# Minibinder side chains at the surface of a DUF1330 protein

A helical glutamine stands out in this site on a bacterial DUF1330 domain-containing protein: it hydrogen bonds to the backbone along one loop of a 79-residue minibinder. All structures and outcomes here are computed, and no experiment supports the judgments of binding.

Target sequence: MYLIQILLPLYDNEGVPFTQDEFLKVRDQLSERFGGITTYMRSPARGLWKETRETTVHDDIVIYEVMAAELDRAWWKRYRQQLAADFRQDILIVRSSEIELL

Starting binder: GKKLSEEVSASKEDVDKLKITLGDASAKVENGKLILSFGNKKEEIKYEDIFIHAPVLGDYRFVALKINDNLVVRITKKQ

The predicted pose of the binder on its target:
């Protein structure tokens, strides 16, 4: 079984926030295909560099998580490309981990 | 270190008590609306309309995330 994480930016490359409709569209697509979705926000890492400019992560990100029995790599390649276009990113991170439900 | 963000969460039952402040920026829920403020700048959104709402007011970024009637609000100062 696979856990898939989709890392979505809150802001475009010009610092303009994406609309709620853009996040709802992705939620609805993933919920329909995978039967459910977990959503959370990841904050910047904290460390001793918080007092300096180079250690501050500029943006929080939204993470969508889905679980799937199988990893359809062709579908995920196309879907990631769609998301990168919709969110105006050169690179949009989608990552998977093999997991075991206990 | 200098505080760069604050976060608060509330269930639907407690949402009318939600308040959070970071520097000159604040957020609160009043009369069924989330009110985001920085100085004279305000932005409002109805609680029922919130999913992922991330406006910018001045030097501050706000994020309101509502999942299963649990509202999380985060204020982050831009660097």
């Amino acid at each position: 079984m696979y856990l898939i994480q989709i890392l979505l930016p809150l802001y475009d490359n010009e610092g303009v926030p994406f609309t709620q409709d853009e996040f709802l569209k992705v939620r609805d697509q993933l919920s329909e295909r995978f039967g459910g979705i977990t959503t959370y926000m990841r904050s910047p890492a904290r460390g001793l560099w918080k007092e300096t400019r180079e250690t501050t992560v500029h943006d929080d990100i939204v993470i969508y998580e889905v679980m799937a029995a199988e990893l359809d790599r062709a579908w995920w390649k196309r879907y990631r490309q769609q998301l990168a276009a919709d969110f105006r990113q050169d690179i949009l991170i989608v990552r998977s981990s093999e997991i075991e439900l206990l | 270190g200098k505080k760069l963000s604050e976060e608060v969460s509330a269930s639907k039952e407690d949402v009318d008590k939600l308040k959070i402040t970071l520097g000159d920026a604040s957020a609160k829920v009043e009369n069924g609306k989330l009110i985001l403020s920085f100085g004279n700048k305000k932005e409002e959104i109805k609680y029922e309309d919130i999913f992922i709402h991330a406006p910018v007011l001045g030097d501050y970024r706000f994020v309101a995330l509502k999942i299963n009637d649990n509202l999380v609000v985060r204020i982050t100062k831009k660097q």

The glutamine is target Q20. Nearby, the binder's loop rests against target F23 and L24, while its strands cross target T39, Y40 and M41 and reach the acidic D59 and D60. Every change is in the binder. Each design is built on, and compared with, the best so far, called the reference.

## A54->P

Proline replaces loop residue A54, which touches target L10 and Y11. Predicted binding stays about the same, and the start remains the reference. Proline also reaches target P17, and the backbones of binder P54 and F62 hydrogen bond to target Y11. The added contacts bring no clear benefit.

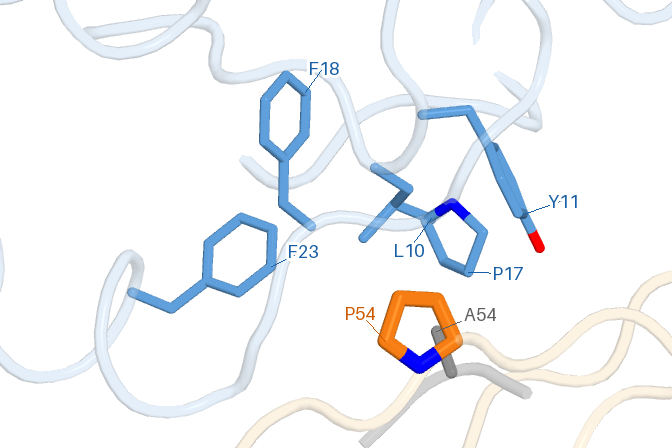
A54->P, with the old side chain gray, the new one orange, and target L10, Y11, P17, F18 and F23 blue. Each close-up shows one of several predicted models, with close polar atoms joined by dashes; the discussion ignores those that don't recur across predictions.

## L4->R + F51->M

Both changes lie in loops: L4 has no lasting target contact, while F51 lies against target F23, L24 and R27. The modelled interaction gets weaker. R4 finds no steady partner, and M51 keeps the backbone hydrogen bond to target Q20 but loses R27. The missing ring is a plausible cause, though neither change is isolated.

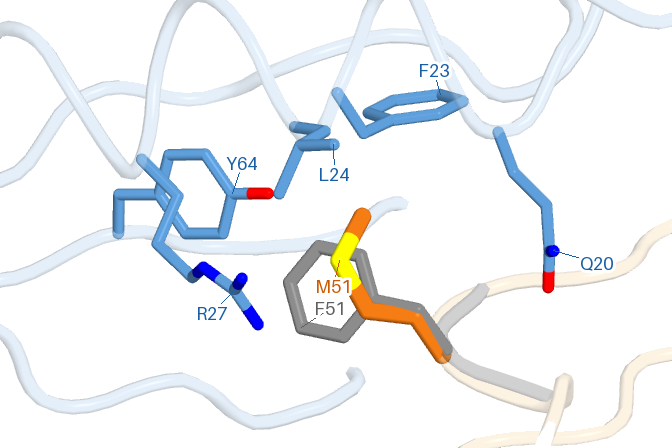
F51->M beside target Q20, F23, L24, R27 and Y64.

## V63->I

On strand 6, V63 meets target L10 and M41. With isoleucine there, predicted affinity is essentially level, so valine stays. The longer side chain keeps both partners and reaches target D60, suggesting some spare room.

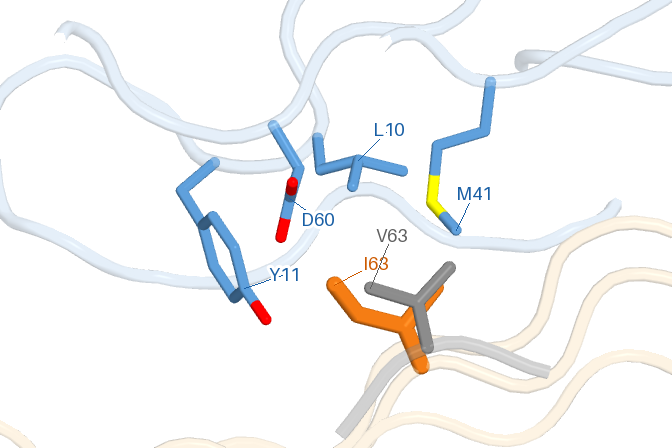
V63->I with target L10, Y11, M41 and D60.

## H53->Y

Loop residue H53, resting against target Q20, becomes tyrosine. The change is computed to be favorable, and this design becomes the reference. Y53 still touches Q20, while binder F51 gains target Y64 and binder V72 gains target M41. The larger ring may help seat the loop and its neighbors.

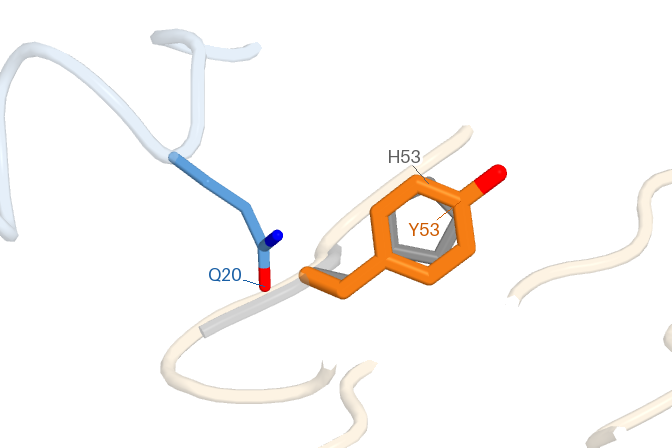
H53->Y next to target Q20.

## A54->P + I67->Q

Proline again replaces A54 beside target L10 and Y11, and glutamine replaces I67, which touches target T39 from strand 6. Predicted affinity rises, and both changes join Y53 in the reference.

P54 adds target P17 and F23, and Q67 contacts target Y40 in place of T39. Binder F51 now reaches T39, and the binder's F62 backbone bonds to target Y11. Proline may stiffen the loop, but it was neutral alone in the starting design, so the gain cannot be assigned to either change.

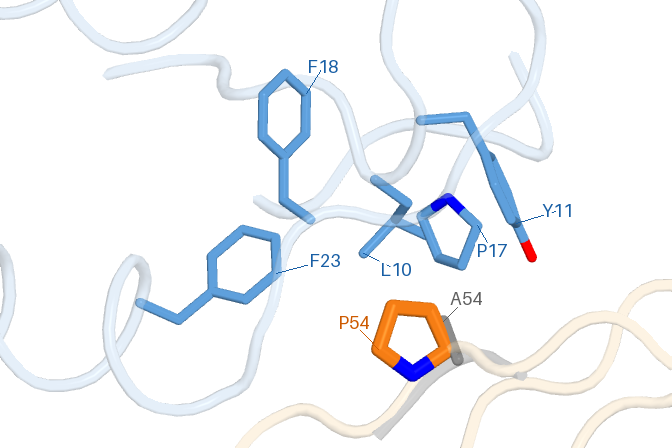
A54->P among target L10, Y11, P17, F18 and F23.

## F51->S + L65->F

Serine replaces F51, whose ring now touches target F23, L24, R27, T39 and Y64. Phenylalanine replaces L65, on strand 6 against target Y40 and M41. The pair is strongly disfavored by the calculation. The binder cannot be placed reliably, so its contacts are unknown. Removing such a well-surrounded ring is a likely cause, though F65 may contribute.

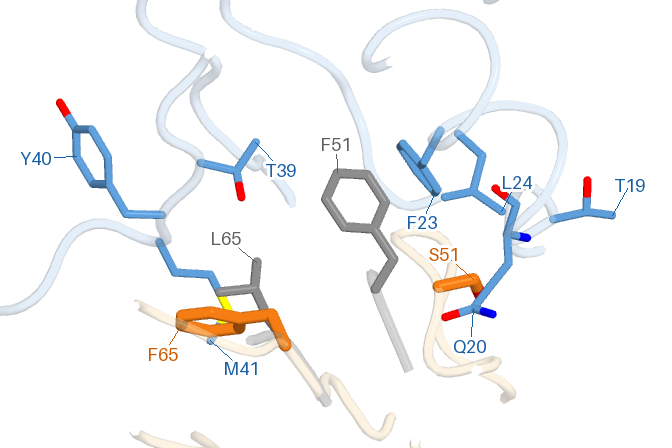
F51->S + L65->F laid onto the reference pose, near target Q20, F23, L24, T39, Y40 and M41.

## R61->M + L65->A

On strand 6, methionine replaces R61 next to target Y11, and alanine replaces L65 over target Y40 and M41. Predicted binding is much weaker. M61 keeps Y11, A65 retains only M41, and binder Y53 leaves target Q20. Lost charge and lost nonpolar surface could both matter, despite a new salt bridge from binder R74 to target D60.

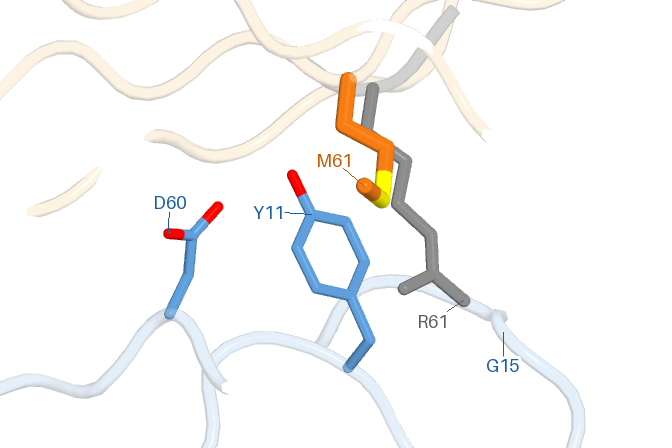
R61->M with target Y11, G15 and D60.

## D49->E + F51->A

Glutamate replaces loop residue D49, whose backbone bonds to target Q20, and alanine replaces F51 in the patch around target F23. Predicted affinity falls. Both backbones still bond to Q20, but the A51 side chain touches only target L24. Binder I52 gains target T39, and binder L65 loses target Y40. The vacated patch probably matters, although the effect of E49 is not separated.

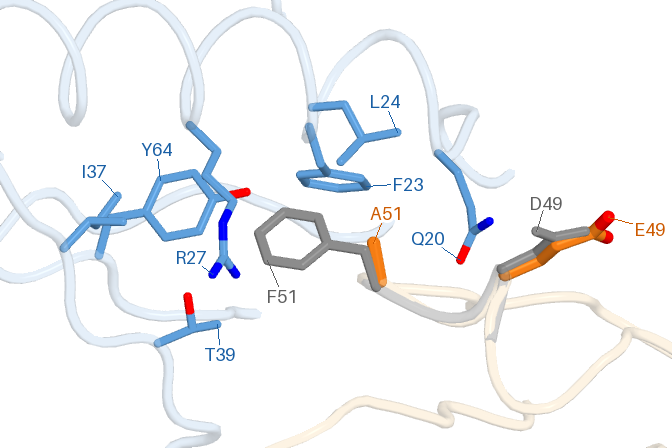
D49->E + F51->A near target Q20, F23, L24, R27, T39 and Y64.

## R74->K

Lysine replaces R74 on strand 7, which touches target M41, hydrogen bonds to the target's R42 backbone and pairs with its D59. The modelled interaction is about as strong as before, and arginine stays. K74 loses the backbone bond but keeps M41 and the salt bridge, so a long, positive side chain seems sufficient.

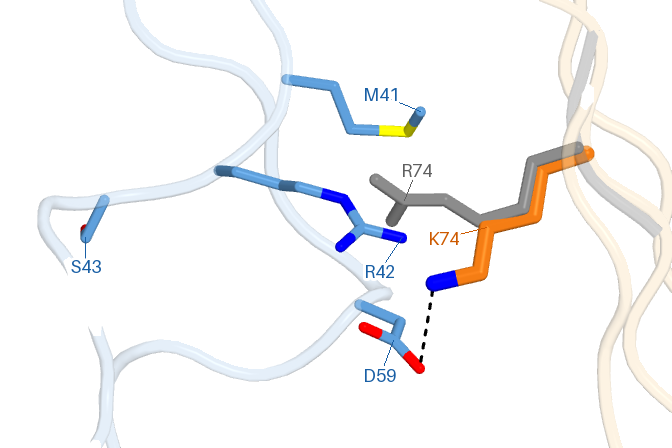
R74->K beside target M41, R42, S43 and D59.

## L65->Y

L65, lying across target Y40 and M41, becomes tyrosine. The calculation shows no real preference, and the reference stands. Y65 touches only M41, and the binder shifts: its I52, Y53 and P54 lose target Y64, Q20 and Y11, respectively. New contacts from binder F51 to target Q20 and binder R74 to target D60 may compensate.

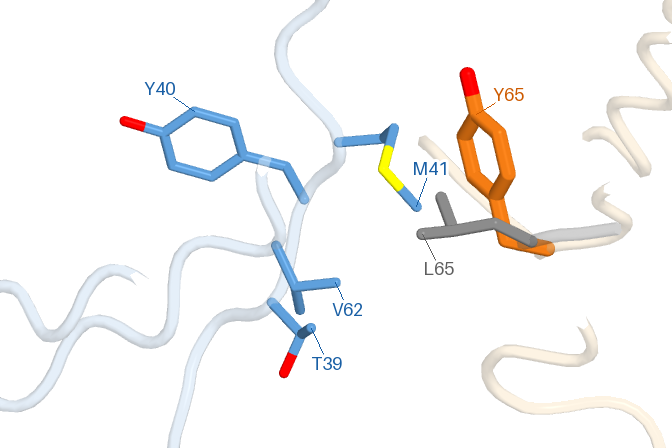
L65->Y with target T39, Y40, M41 and V62.

## V63->L

Leucine takes the place of V63 against target L10 and M41. Predicted binding hardly moves, and valine is kept. L63 holds both partners, although binder F62 loses its bond to target Y11 and binder L65 loses target Y40. Exact side-chain branching appears unimportant here.

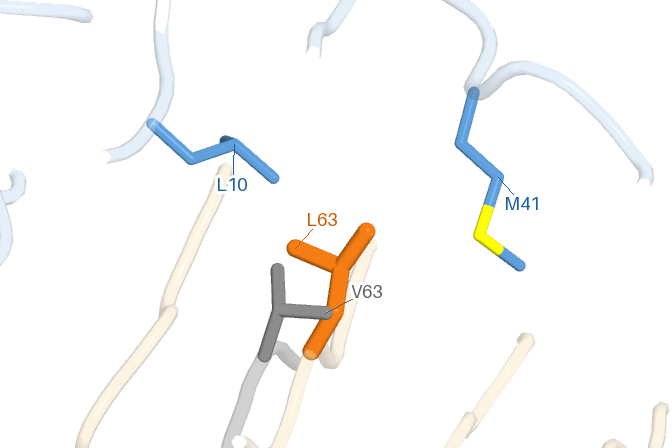
V63->L next to target L10 and M41.

## R61->M

Methionine replaces R61 beside target Y11, this time alone. The change is computed to be unfavorable. M61 touches target Y11 and V57, but binder Y53 loses target Q20, V72 loses target M41, and R74 loses its bond to target R42.

Arginine's charge may suit the nearby target aspartates, even though R61 forms no salt bridge in the reference. The much larger drop with L65->A included suggests that alanine carried its own cost in that pair.

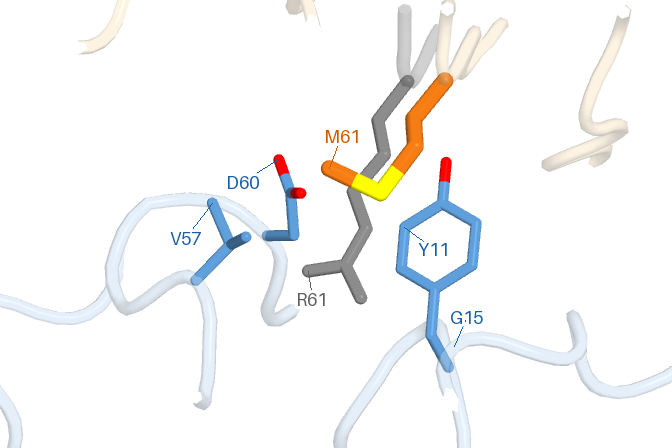
R61->M among target Y11, G15, V57 and D60.

## V63->T

V63, in contact with target L10 and M41, becomes the similarly shaped but polar threonine. Predicted affinity holds roughly steady, leaving the reference as it is. T63 loses L10, and binder F62 loses its bond to target Y11. New hydrogen bonds from binder Q67 to target T39 may offset this.

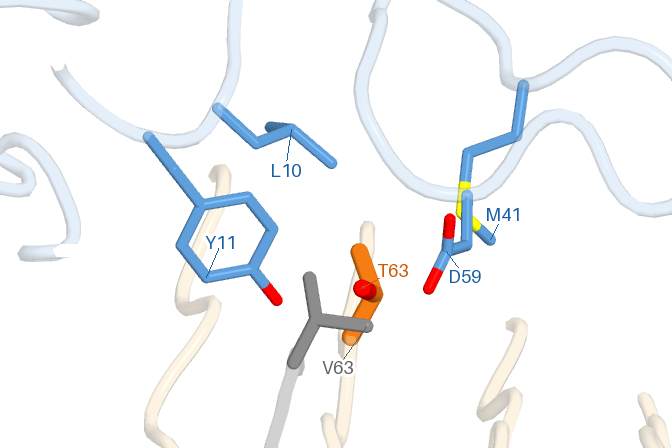
V63->T with target L10, Y11, M41 and D59.

## L65->I

Isoleucine replaces L65 over target Y40 and M41. The change is computed to be about neutral and is not carried forward. I65 keeps both partners and adds target T39, so either isomer seems to cover this strand adequately.

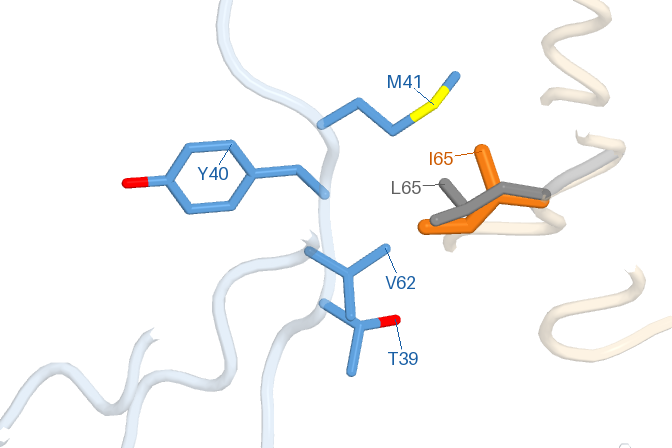
L65->I beside target T39, Y40, M41 and V62.

## R61->E

Glutamate reverses the charge of R61, which leans on target Y11. The modelled interaction weakens. E61 keeps Y11 but sits close to the equally negative target D60. Repulsion there fits a preference for positive charge at this position, and a new salt bridge from binder K3 to D60 does not make up the loss.

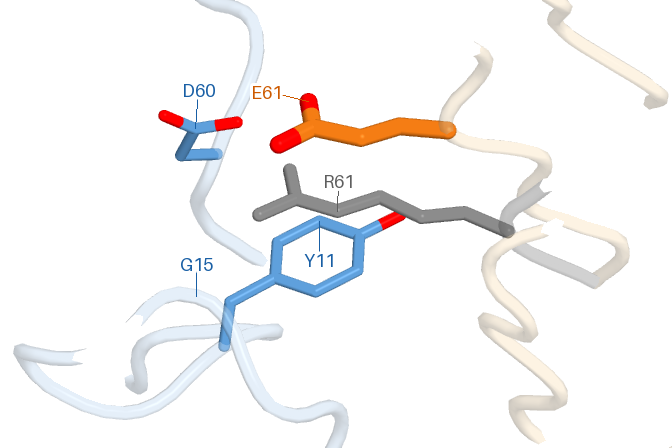
R61->E near target Y11, G15 and D60.

## Y53->H + V56->K

Y53, against target Q20, reverts to histidine, and loop residue V56, touching target Y11 and P17, becomes lysine. Predicted binding is weaker. H53 only grazes Q20, and K56 keeps P17 alone. The binder shifts, with its K3, E6 and E7 finding target D60, T52 and R53. Looser loop packing from either change may outweigh these polar contacts.

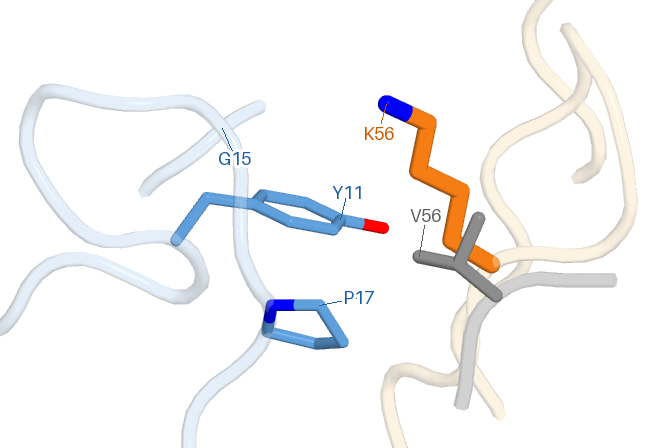
V56->K with target Y11, G15 and P17.

## Y53->F

Phenylalanine removes the hydroxyl from Y53, whose side chain lies against target Q20. The calculation disfavors this change. F53 still touches Q20. The hydroxyl appears to matter, but the contacts do not show why.

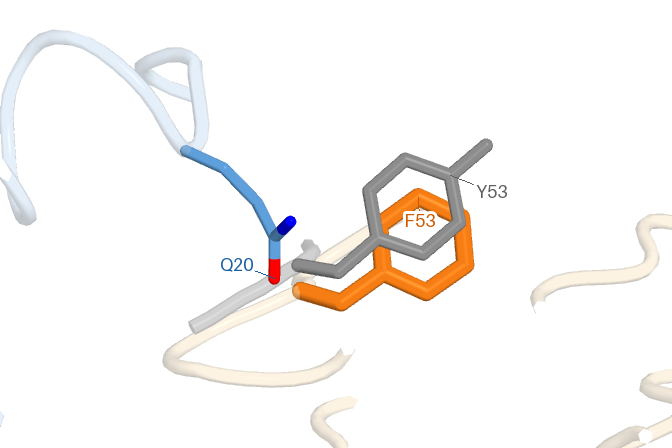
Y53->F beside target Q20.

## F51->W + R61->L

Tryptophan replaces F51 in the patch around target F23 and Y64, and leucine replaces R61 at target Y11. Predicted affinity falls for the pair. W51 keeps the old partners, adds target I37 and hydrogen bonds to Y64, while L61 still touches Y11. Losing arginine would fit the other results at position 61, but tryptophan's own effect remains unknown.

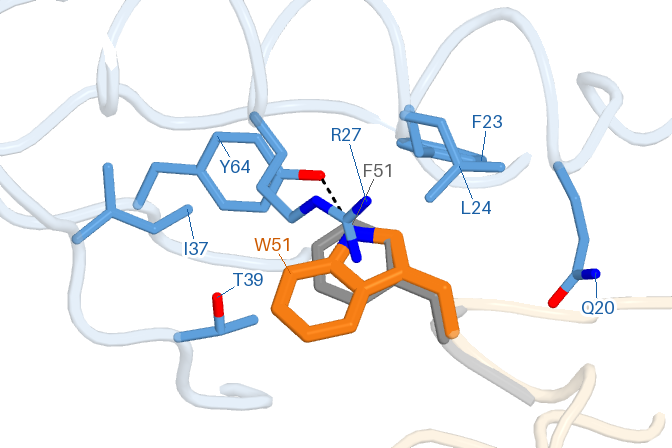
F51->W among target Q20, F23, L24, R27, I37, T39 and Y64.

## H53->Y + A54->P + I67->Q

The best design overall carries these three changes. Its predicted binding is far stronger than that of the start, and its interface is modelled with confidence.

Final binder: GKKLSEEVSASKEDVDKLKITLGDASAKVENGKLILSFGNKKEEIKYEDIFIYPPVLGDYRFVALKQNDNLVVRITKKQ

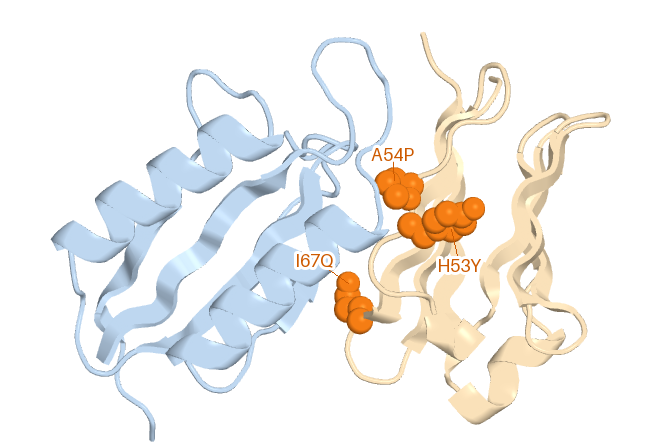
The whole final complex, with the target pale blue, the binder pale orange, and the side chains from H53->Y + A54->P + I67->Q as orange spheres.

## What the target wants from a binder

The predictions favor a loop that offers the backbones of D49, F51 and I52 to target Q20, with F51 and I52 covering the nonpolar patch around target F23 and Y64. Every design with a smaller residue at 51 is disfavored, though each includes another change. At 53, tyrosine is preferred over both histidine and phenylalanine. Binder P54 and V56 cover target Y11 and P17, and the gain with P54 appears only alongside Q67 in the Y53 background.

On the strands, the calculation favors arginine at 61, beside target Y11, and accepts arginine or lysine at 74, opposite target D59. The binder positions over target M41 are more permissive: 63 takes valine, isoleucine, leucine or threonine, and 65 takes leucine, isoleucine or, with a shifted pose, tyrosine. The predictions argue against a nonpolar or acidic residue at 61 and, less certainly, against removing the ring at 51 or trimming 65 to alanine.